# A Minibinder on the Surface of UreG

The binder covers a surface of the urease accessory protein UreG that combines exposed loops, charged helical patches and greasy side chains near both ends of the chain. It is a 68-residue minibinder that lays two helices across this site.

Target sequence: MGPIRIGVGGPVGAGKTQLVERITRALIDEVSMAAITNDIYTIEDAKILAANGVLPEERIVGIETGGCPHTAIREDTSMNDAAIKDLVERFPDLELIFVESGGDNLSATFSPELVDFSIYIIDVAQGEKIPRKAGQGMIKSDLFIINKTDLAPYVGANLDVMVEDAKAFRKNKPFCLTNLRTDDGLDKVLEWIRHEVMMQDLQEA

Starting binder: MTLAELYDALSAIEKAMHDNTYQPIKRREASGELTPEEAQRELDAFEEVYLPHKDLRMAVRRAVKAEQ

This is the structural model for those sequences.
């Protein structure tokens, strides 16, 4: 029985790599983890994660997709499938693998065979209307994150509008507001991982 | 049958759902046989069956972990 796979999607600059870094830093002493990043022509996100984070470099795989990066997580997942297989073979105690999408596609979704759960992250600087645009990544993700909430007054974004639109389109699916530079809201993301993804709170009484 | 064997069986069924339904929808969309709207309707129908099955697999996964 392999690790749980969590897809992390969202537009460029929303905070995908920082989210993975902050989560893995918080859980490194209790959860065996690895990460896969997808970039068109570089492995820059993998390098950033390795340099700034606590995951050992051998647990981080950078994939150069060489084309449309959302194809690598949807229609032809072969590079990500091979990376997962290699990580599981090298680290049989893995519990979580994060698969970070690349590119700037606001509608990126993950193949149901690649991930077990998905996180979709945007930031307020990308526009108050992104939740209202109702892309499939935002609607279908298991967790939705609105990041960089401290920027709202500087870009003229109304957080209450973004929250109401998220509620309207997501129904009962969770979302949270974060500032990943200060870890504001990170506790809600970690709670979701522990309770909904790993289901830890149902057993330790 | 053990819970671990049940998990493996659910995983195999899930892969068959993916290979026989999801992937053909995506290929037909990419080829232009389906418009984006037509493909989304077929994906929505697929998800009505797939998501409860995945939820069951994940619940069985937890039961296997609890036995260990």
């Amino acid at each position: 029985m392999g690790p749980i796979r969590i897809g992390v999607g969202g537009p460029v600059g929303a905070g995908k790599t920082q989210l993975v870094e902050r989560i893995t830093r918080a859980l490194i002493d209790e959860v065996s983890m690895a990460a896969i990043t997808n970039d068109i022509y570089t492995i820059e996100d993998a390098k950033i994660l390795a340099a700034n984070g606590v995951l050992p470099e051998e647990r981080i795989v950078g994939i150069e997709t060489g084309g449309c990066p959302h194809t690598a997580i949807r229609e032809d997942t072969s590079m990500n499938d091979a990376a997962i297989k290699d990580l599981v073979e090298r680290f049989p105690d893995l519990e979580l693998i994060f698969v970070e999408s690349g590119g700037d596609n606001l509608s990126a979704t993950f193949s149901p065979e690649l991930v077990d759960f998905s996180i979709y992250i945007i930031d307020v600087a990308q526009g108050e209307k992104i939740p209202r645009k109702a892309g499939q990544g935002m609607i279908k993700s298991d967790l939705f994150i609105i990041n960089k909430t401290d920027l709202a007054p500087y870009v003229g974004a109304n957080l209450d509008v973004m929250v109401e639109d998220a509620k309207a389109f997501r129904k009962n699916k969770p979302f949270c507001l974060t500032n990943l530079r200060t870890d504001d809201g990170l506790d809600k993301v970690l709670e979701w991982i522990r309770h909904e993804v790993m289901m830890q709170d149902l057993q330790e009484a | 049958m053990t819970l671990a064997e049940l998990y493996d069986a659910l995983s195999a069924i899930e892969k068959a759902m993916h290979d026989n339904t999801y992937q053909p929808i995506k290929r037909r969309e990419a080829s232009g046989e389906l418009t984006p709207e037509e493909a989304q309707r077929e994906l929505d129908a697929f998800e009505e069956v797939y998501l409860p099955h995945k939820d069951l697999r994940m619940a069985v996964r937890r039961a296997v972990k609890a036995e260990q």

Every structure and binding outcome here is computed, and none is measured. Each candidate is made from the baseline, the best design so far, and compared with it. All swaps are in the binder.

## The N-terminus and a helical lysine

Q: Could R61N strengthen the binder's hold on UreG?

A: No, predicted binding falls sharply. In helix 2, binder Arg61 rests against target Met1 and Ile4 and hydrogen-bonds to the Gly2 backbone. Asparagine is probably too short to do both, although this candidate cannot be placed reliably.

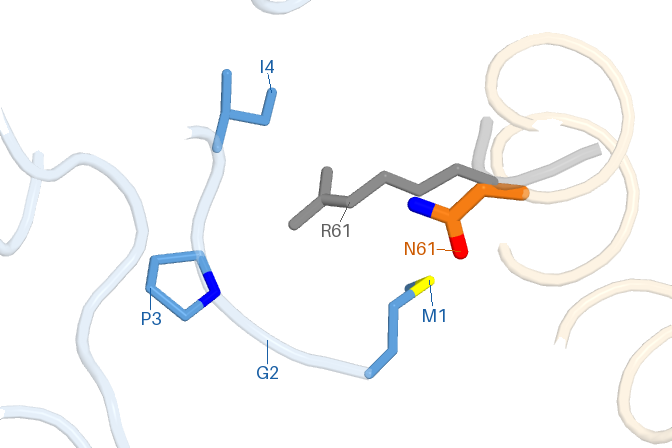
R61N laid onto the baseline pose near target Met1, Gly2 and Ile4, with the old side chain gray, the new one orange and target residues blue. In every panel, a dashed line is a polar contact in that particular model; the discussion ignores those that don't recur across predictions.

Q: What effect does D44E have on binding?

A: Unfavourable: modelled binding suffers. Binder Asp44, in helix 2, forms a salt bridge with target Lys140. Glutamate finds no lasting partner, and binder Gln40 leaves target Gln136. The charge is unchanged, so the extra length probably misplaces it.

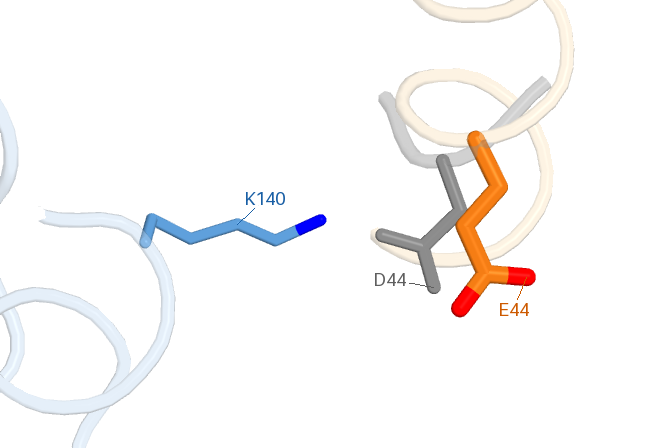
D44E beside target Lys140.

## Around the central proline

Q: What is the expected outcome of K15T+E47H?

A: Binding is predicted to be impaired. Position 15, in binder helix 1, loses contact with target Glu113. In helix 2, His47 trades glutamate's salt bridge to target Lys140 for contact with Pro112 and a hydrogen bond to Glu113. The binder shifts, and either swap could be responsible.

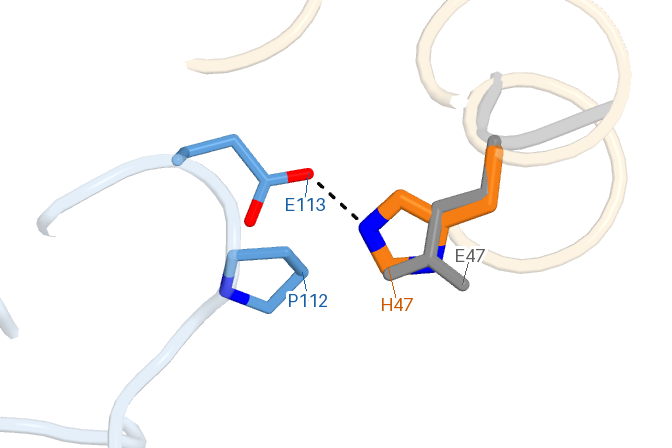
E47H near target Pro112 and Glu113, with the old binder laid onto the new pose.

Q: Which binds more tightly, Y22L+K26V or the baseline?

A: The baseline is predicted to. In binder helix 1, Leu22 keeps tyrosine's contact with target Pro112 but loses Ser111. Binder Val26 still touches target Glu75 but cannot form lysine's salt bridge. The pose shifts, and smaller nonpolar side chains may suit this polar edge poorly.

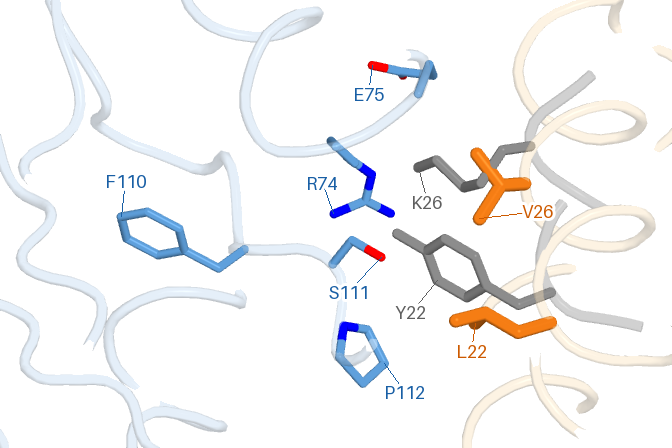
Y22L+K26V near target Arg74, Glu75, Ser111 and Pro112.

Q: Does Y22Q+Y50W show enhanced affinity?

A: No, predicted affinity is diminished. Both new residues touch target Pro112, but binder Gln22 loses target Ser111, and Trp50, in helix 2, lacks tyrosine's hydrogen bond to the Pro112 backbone. Binder His18 and Gln23 also lose hydrogen bonds, so weaker polar anchoring is a plausible cause.

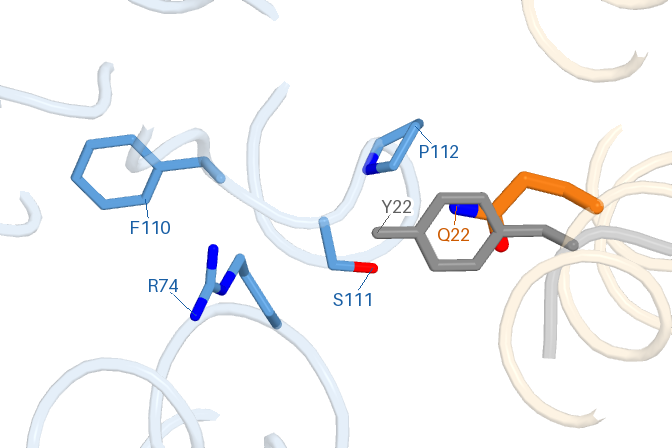
Y22Q near target Arg74, Ser111 and Pro112.

## The chain ends and neighbouring loops

Q: Could V64W boost binding?

A: Yes, predicted binding rises greatly, and this candidate becomes the baseline. Near the end of binder helix 2, valine and tryptophan both touch target Met1, but the broad ring probably covers the methionine better. Binder Met58 and Arg61 also gain contact with target Met199, while binder Lys65 leaves Met1.

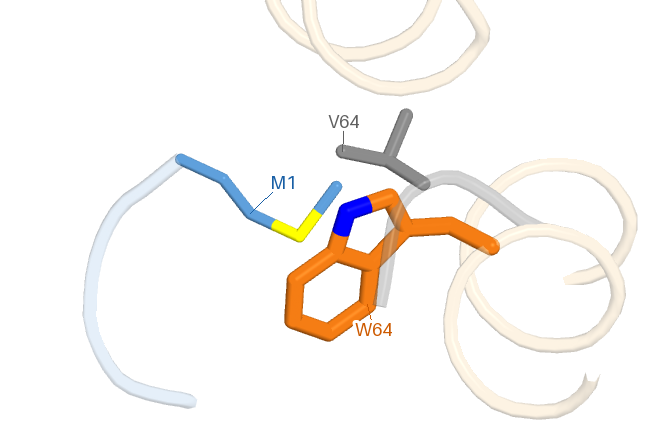
V64W beside target Met1.

Q: How does K65I affect binding?

A: Unfavourably: computed binding weakens. Binder Lys65 now lies against target Met199. Isoleucine keeps that contact and adds target Leu202, but binder Arg61 loses Met199. The branched side chain may disturb its neighbours, though the contacts do not settle this.

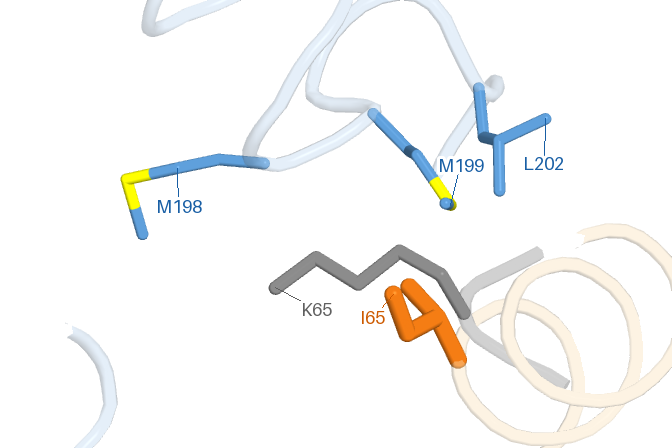
K65I near target Met198, Met199 and Leu202.

Q: What outcome is expected for E14Y+R62H?

A: Binding is expected to be much impaired. In helix 1, binder Glu14 only grazes target Glu113, whereas tyrosine hydrogen-bonds to the backbone of Pro112 and Glu113. In helix 2, His62 loses arginine's hydrogen bond to the target His195 backbone, and binder Met58 and Arg61 leave target Met199. These losses may outweigh the gains, but neither swap is isolated.

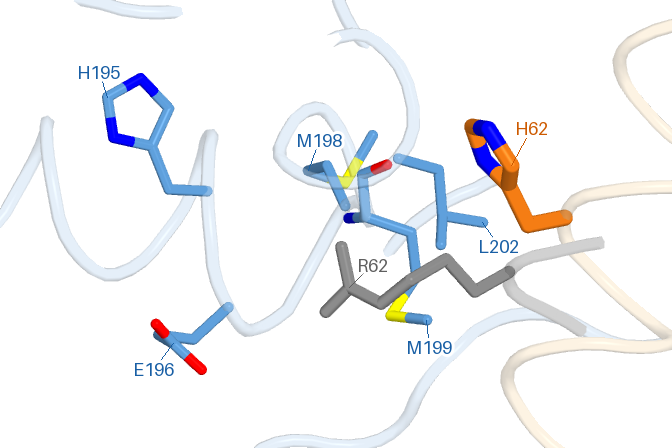
R62H near target His195, Met199 and Leu202.

Q: Which holds UreG more tightly, E14D+K54T or the baseline?

A: The baseline, by a wide predicted margin. Binder Glu14 makes little contact, whereas Lys54, in helix 2, lies against target Asp116 and hydrogen-bonds to its backbone. Losing lysine's reach is a plausible cause, but the candidate has no trustworthy pose to confirm it.

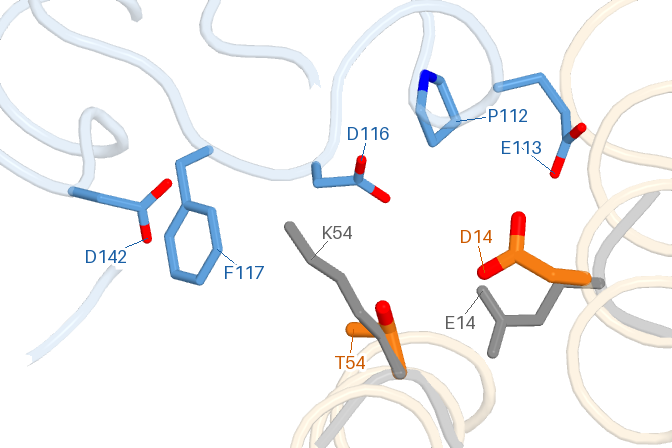
E14D+K54T laid onto the baseline pose near target Glu113, Asp116 and Asp142.

## Charged patches across the site

Q: Does K26D+E47D enhance affinity?

A: Yes, predicted affinity is enhanced, and both swaps join V64W in the baseline. Binder Lys26 pairs with target Glu75 but sits near the like-charged Arg74. Aspartate reverses this arrangement, pairing with Arg74, which also gains a hydrogen bond to binder Tyr22. Binder Asp47 keeps the bridge to target Lys140, and binder Lys54 gains one to target Asp142. Engaging Arg74 may help, but the credit belongs to the pair of swaps.

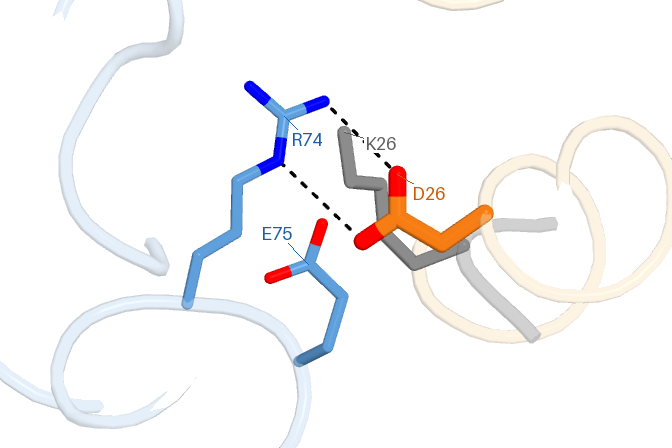
K26D beside target Arg74 and Glu75.

Q: Could K54R+W64V tighten binding?

A: No, predicted binding is greatly reduced. Binder Arg54 keeps lysine's links to target Asp116 and Asp142 and adds Phe117. Binder Val64 still touches target Met1, but nearby contacts with target Met198, Met199 and Asp201 disappear. Removing tryptophan probably costs packing, and arginine may share the blame.

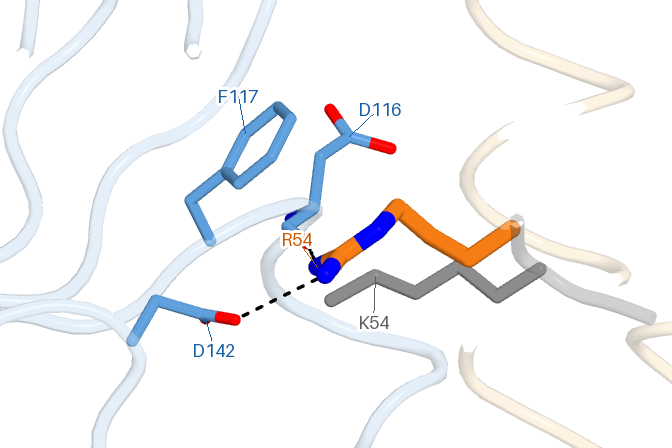
K54R near target Asp116, Phe117 and Asp142.

Q: What is the effect of R62A+W64V?

A: Unfavourable: predicted binding suffers. Binder Arg62 hydrogen-bonds to the target His195 backbone and pairs with Asp201, whereas alanine only touches Met199 and Leu202. Valine offers target Met1 less surface, and the binder shifts. Both swaps plausibly loosen this end.

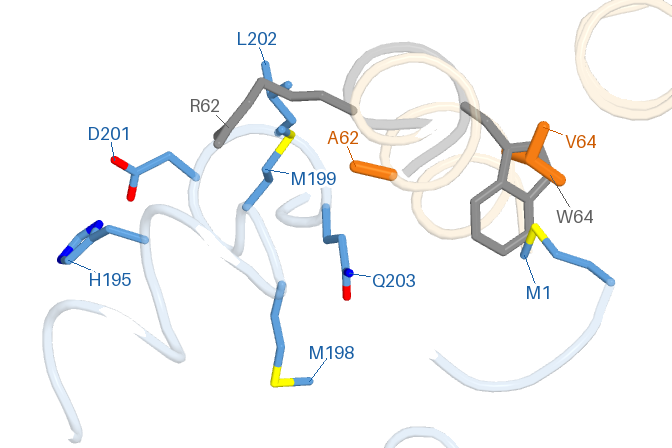
R62A+W64V near target Met1, His195, Met199 and Asp201.

## The central loop and the C-terminal patch

Q: How is H18I+K54R expected to fare?

A: Modelled binding is far weaker. In helix 1, binder Ile18 touches target Pro112 and Glu113 as histidine does, and binder Arg54 again adds target Phe117. Yet the pose shifts, and helix 1 loses contacts with target Glu75, Ser111 and Glu113, suggesting a poorer overall fit.

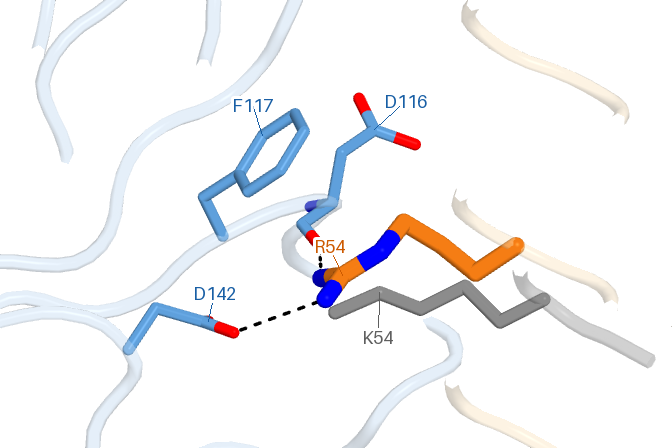
K54R beside target Asp116, Phe117 and Asp142.

Q: Which binds more tightly, K15L+H18E or the baseline?

A: The baseline, according to the prediction. Binder Leu15 extends beyond lysine's contact with target Glu113 to Arg74, Ser111 and Pro112. Binder Glu18 leaves Glu113 and forms salt bridges with target Arg74 and Lys140. These attractive contacts belong to a different pose, so they cannot simply be added to the old ones.

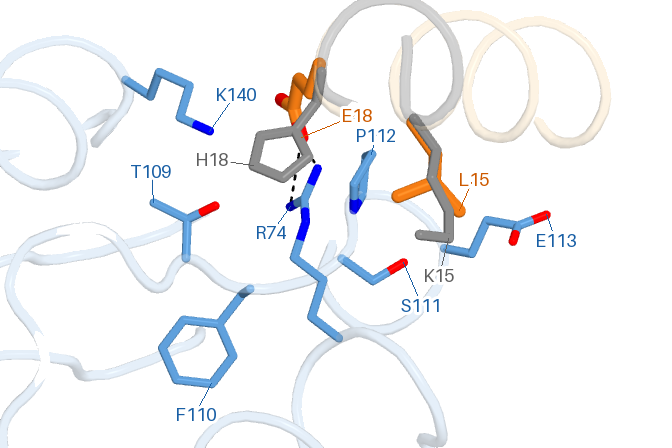
K15L+H18E near target Arg74, Pro112, Glu113 and Lys140, with the old binder laid onto the new pose.

Q: Does H18I alone enhance affinity?

A: No, modelled affinity is diminished. Isoleucine retains target Pro112 and Glu113, but binder Phe46 leaves Pro112 and binder Asp19 approaches the like-charged Glu113. Histidine's flat, polar ring may fit this loop better. The larger drop with H18I+K54R suggests that arginine adds harm there.

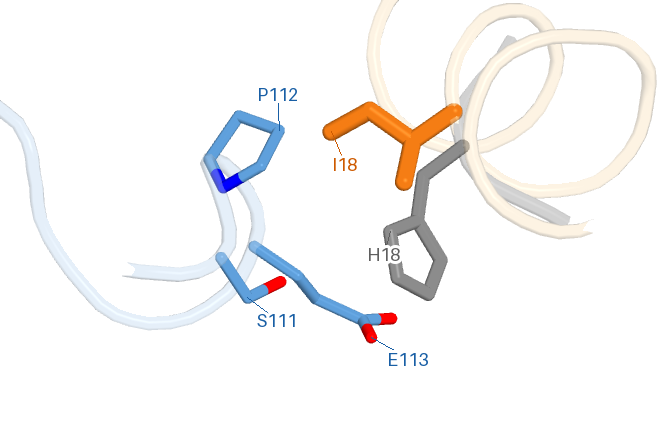
H18I near target Ser111, Pro112 and Glu113.

Q: Could Y22L+K65N boost binding?

A: No, predicted binding drops steeply. Binder Tyr22 hydrogen-bonds to target Arg74 and covers Ser111 and Pro112, while leucine, in a shifted pose, meets Gln136 and Lys140 instead. Binder Asn65 loses lysine's hold on target Met199 and the Met198 backbone. Both ends of the interface appear to suffer.

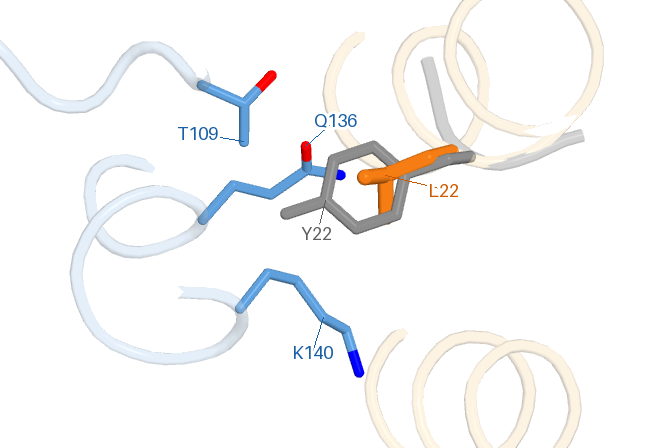
Y22L near target Thr109, Gln136 and Lys140, with the old binder laid onto the new pose.

Q: How does R62A alone affect binding?

A: Very unfavourably: predicted binding falls sharply. Alanine touches target Met199 and Leu202 but forfeits arginine's bonds to His195 and Asp201, which probably anchor this end. The contacts do not explain why R62A+W64V suffers less.

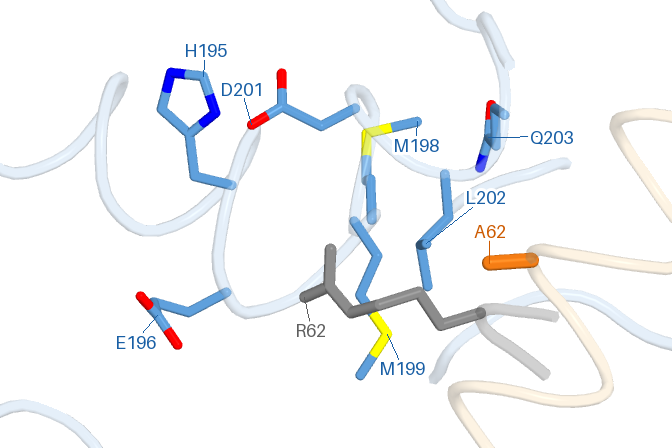
R62A near target His195, Met199, Asp201 and Leu202.

## What this surface wants

The best design carries K26D+E47D+V64W and is predicted to bind far better than the start, with a confidently modelled interface.

Final binder: MTLAELYDALSAIEKAMHDNTYQPIDRREASGELTPEEAQRELDAFDEVYLPHKDLRMAVRRAWKAEQ

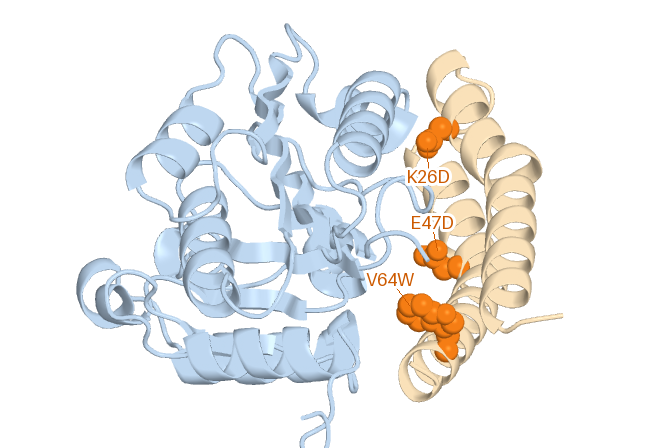
The final complex, with the target pale blue, the binder pale orange and the side chains of K26D+E47D+V64W as orange spheres.

At the target's chain ends, the predictions favour a large aromatic at binder position 64 against target Met1. Beside it, they favour the binder's long, basic Arg61, Arg62 and Lys65, which combine packing with hydrogen bonds to the target backbone.

Around target Pro112, they favour the polar rings of binder His18 and Tyr22. For the charged patches, they favour binder Asp26 facing target Arg74, binder Asp44 and Asp47 facing target Lys140, and binder Lys54 reaching target Asp116 and Asp142. The evidence for positions 22, 26, 47 and 54 comes only from combined swaps.

The predictions argue against shortening binder Arg61 or Arg62, lengthening Asp44, or replacing the polar rings with aliphatic side chains. They also discourage gaining local contacts at the cost of moving the binder off its existing anchors.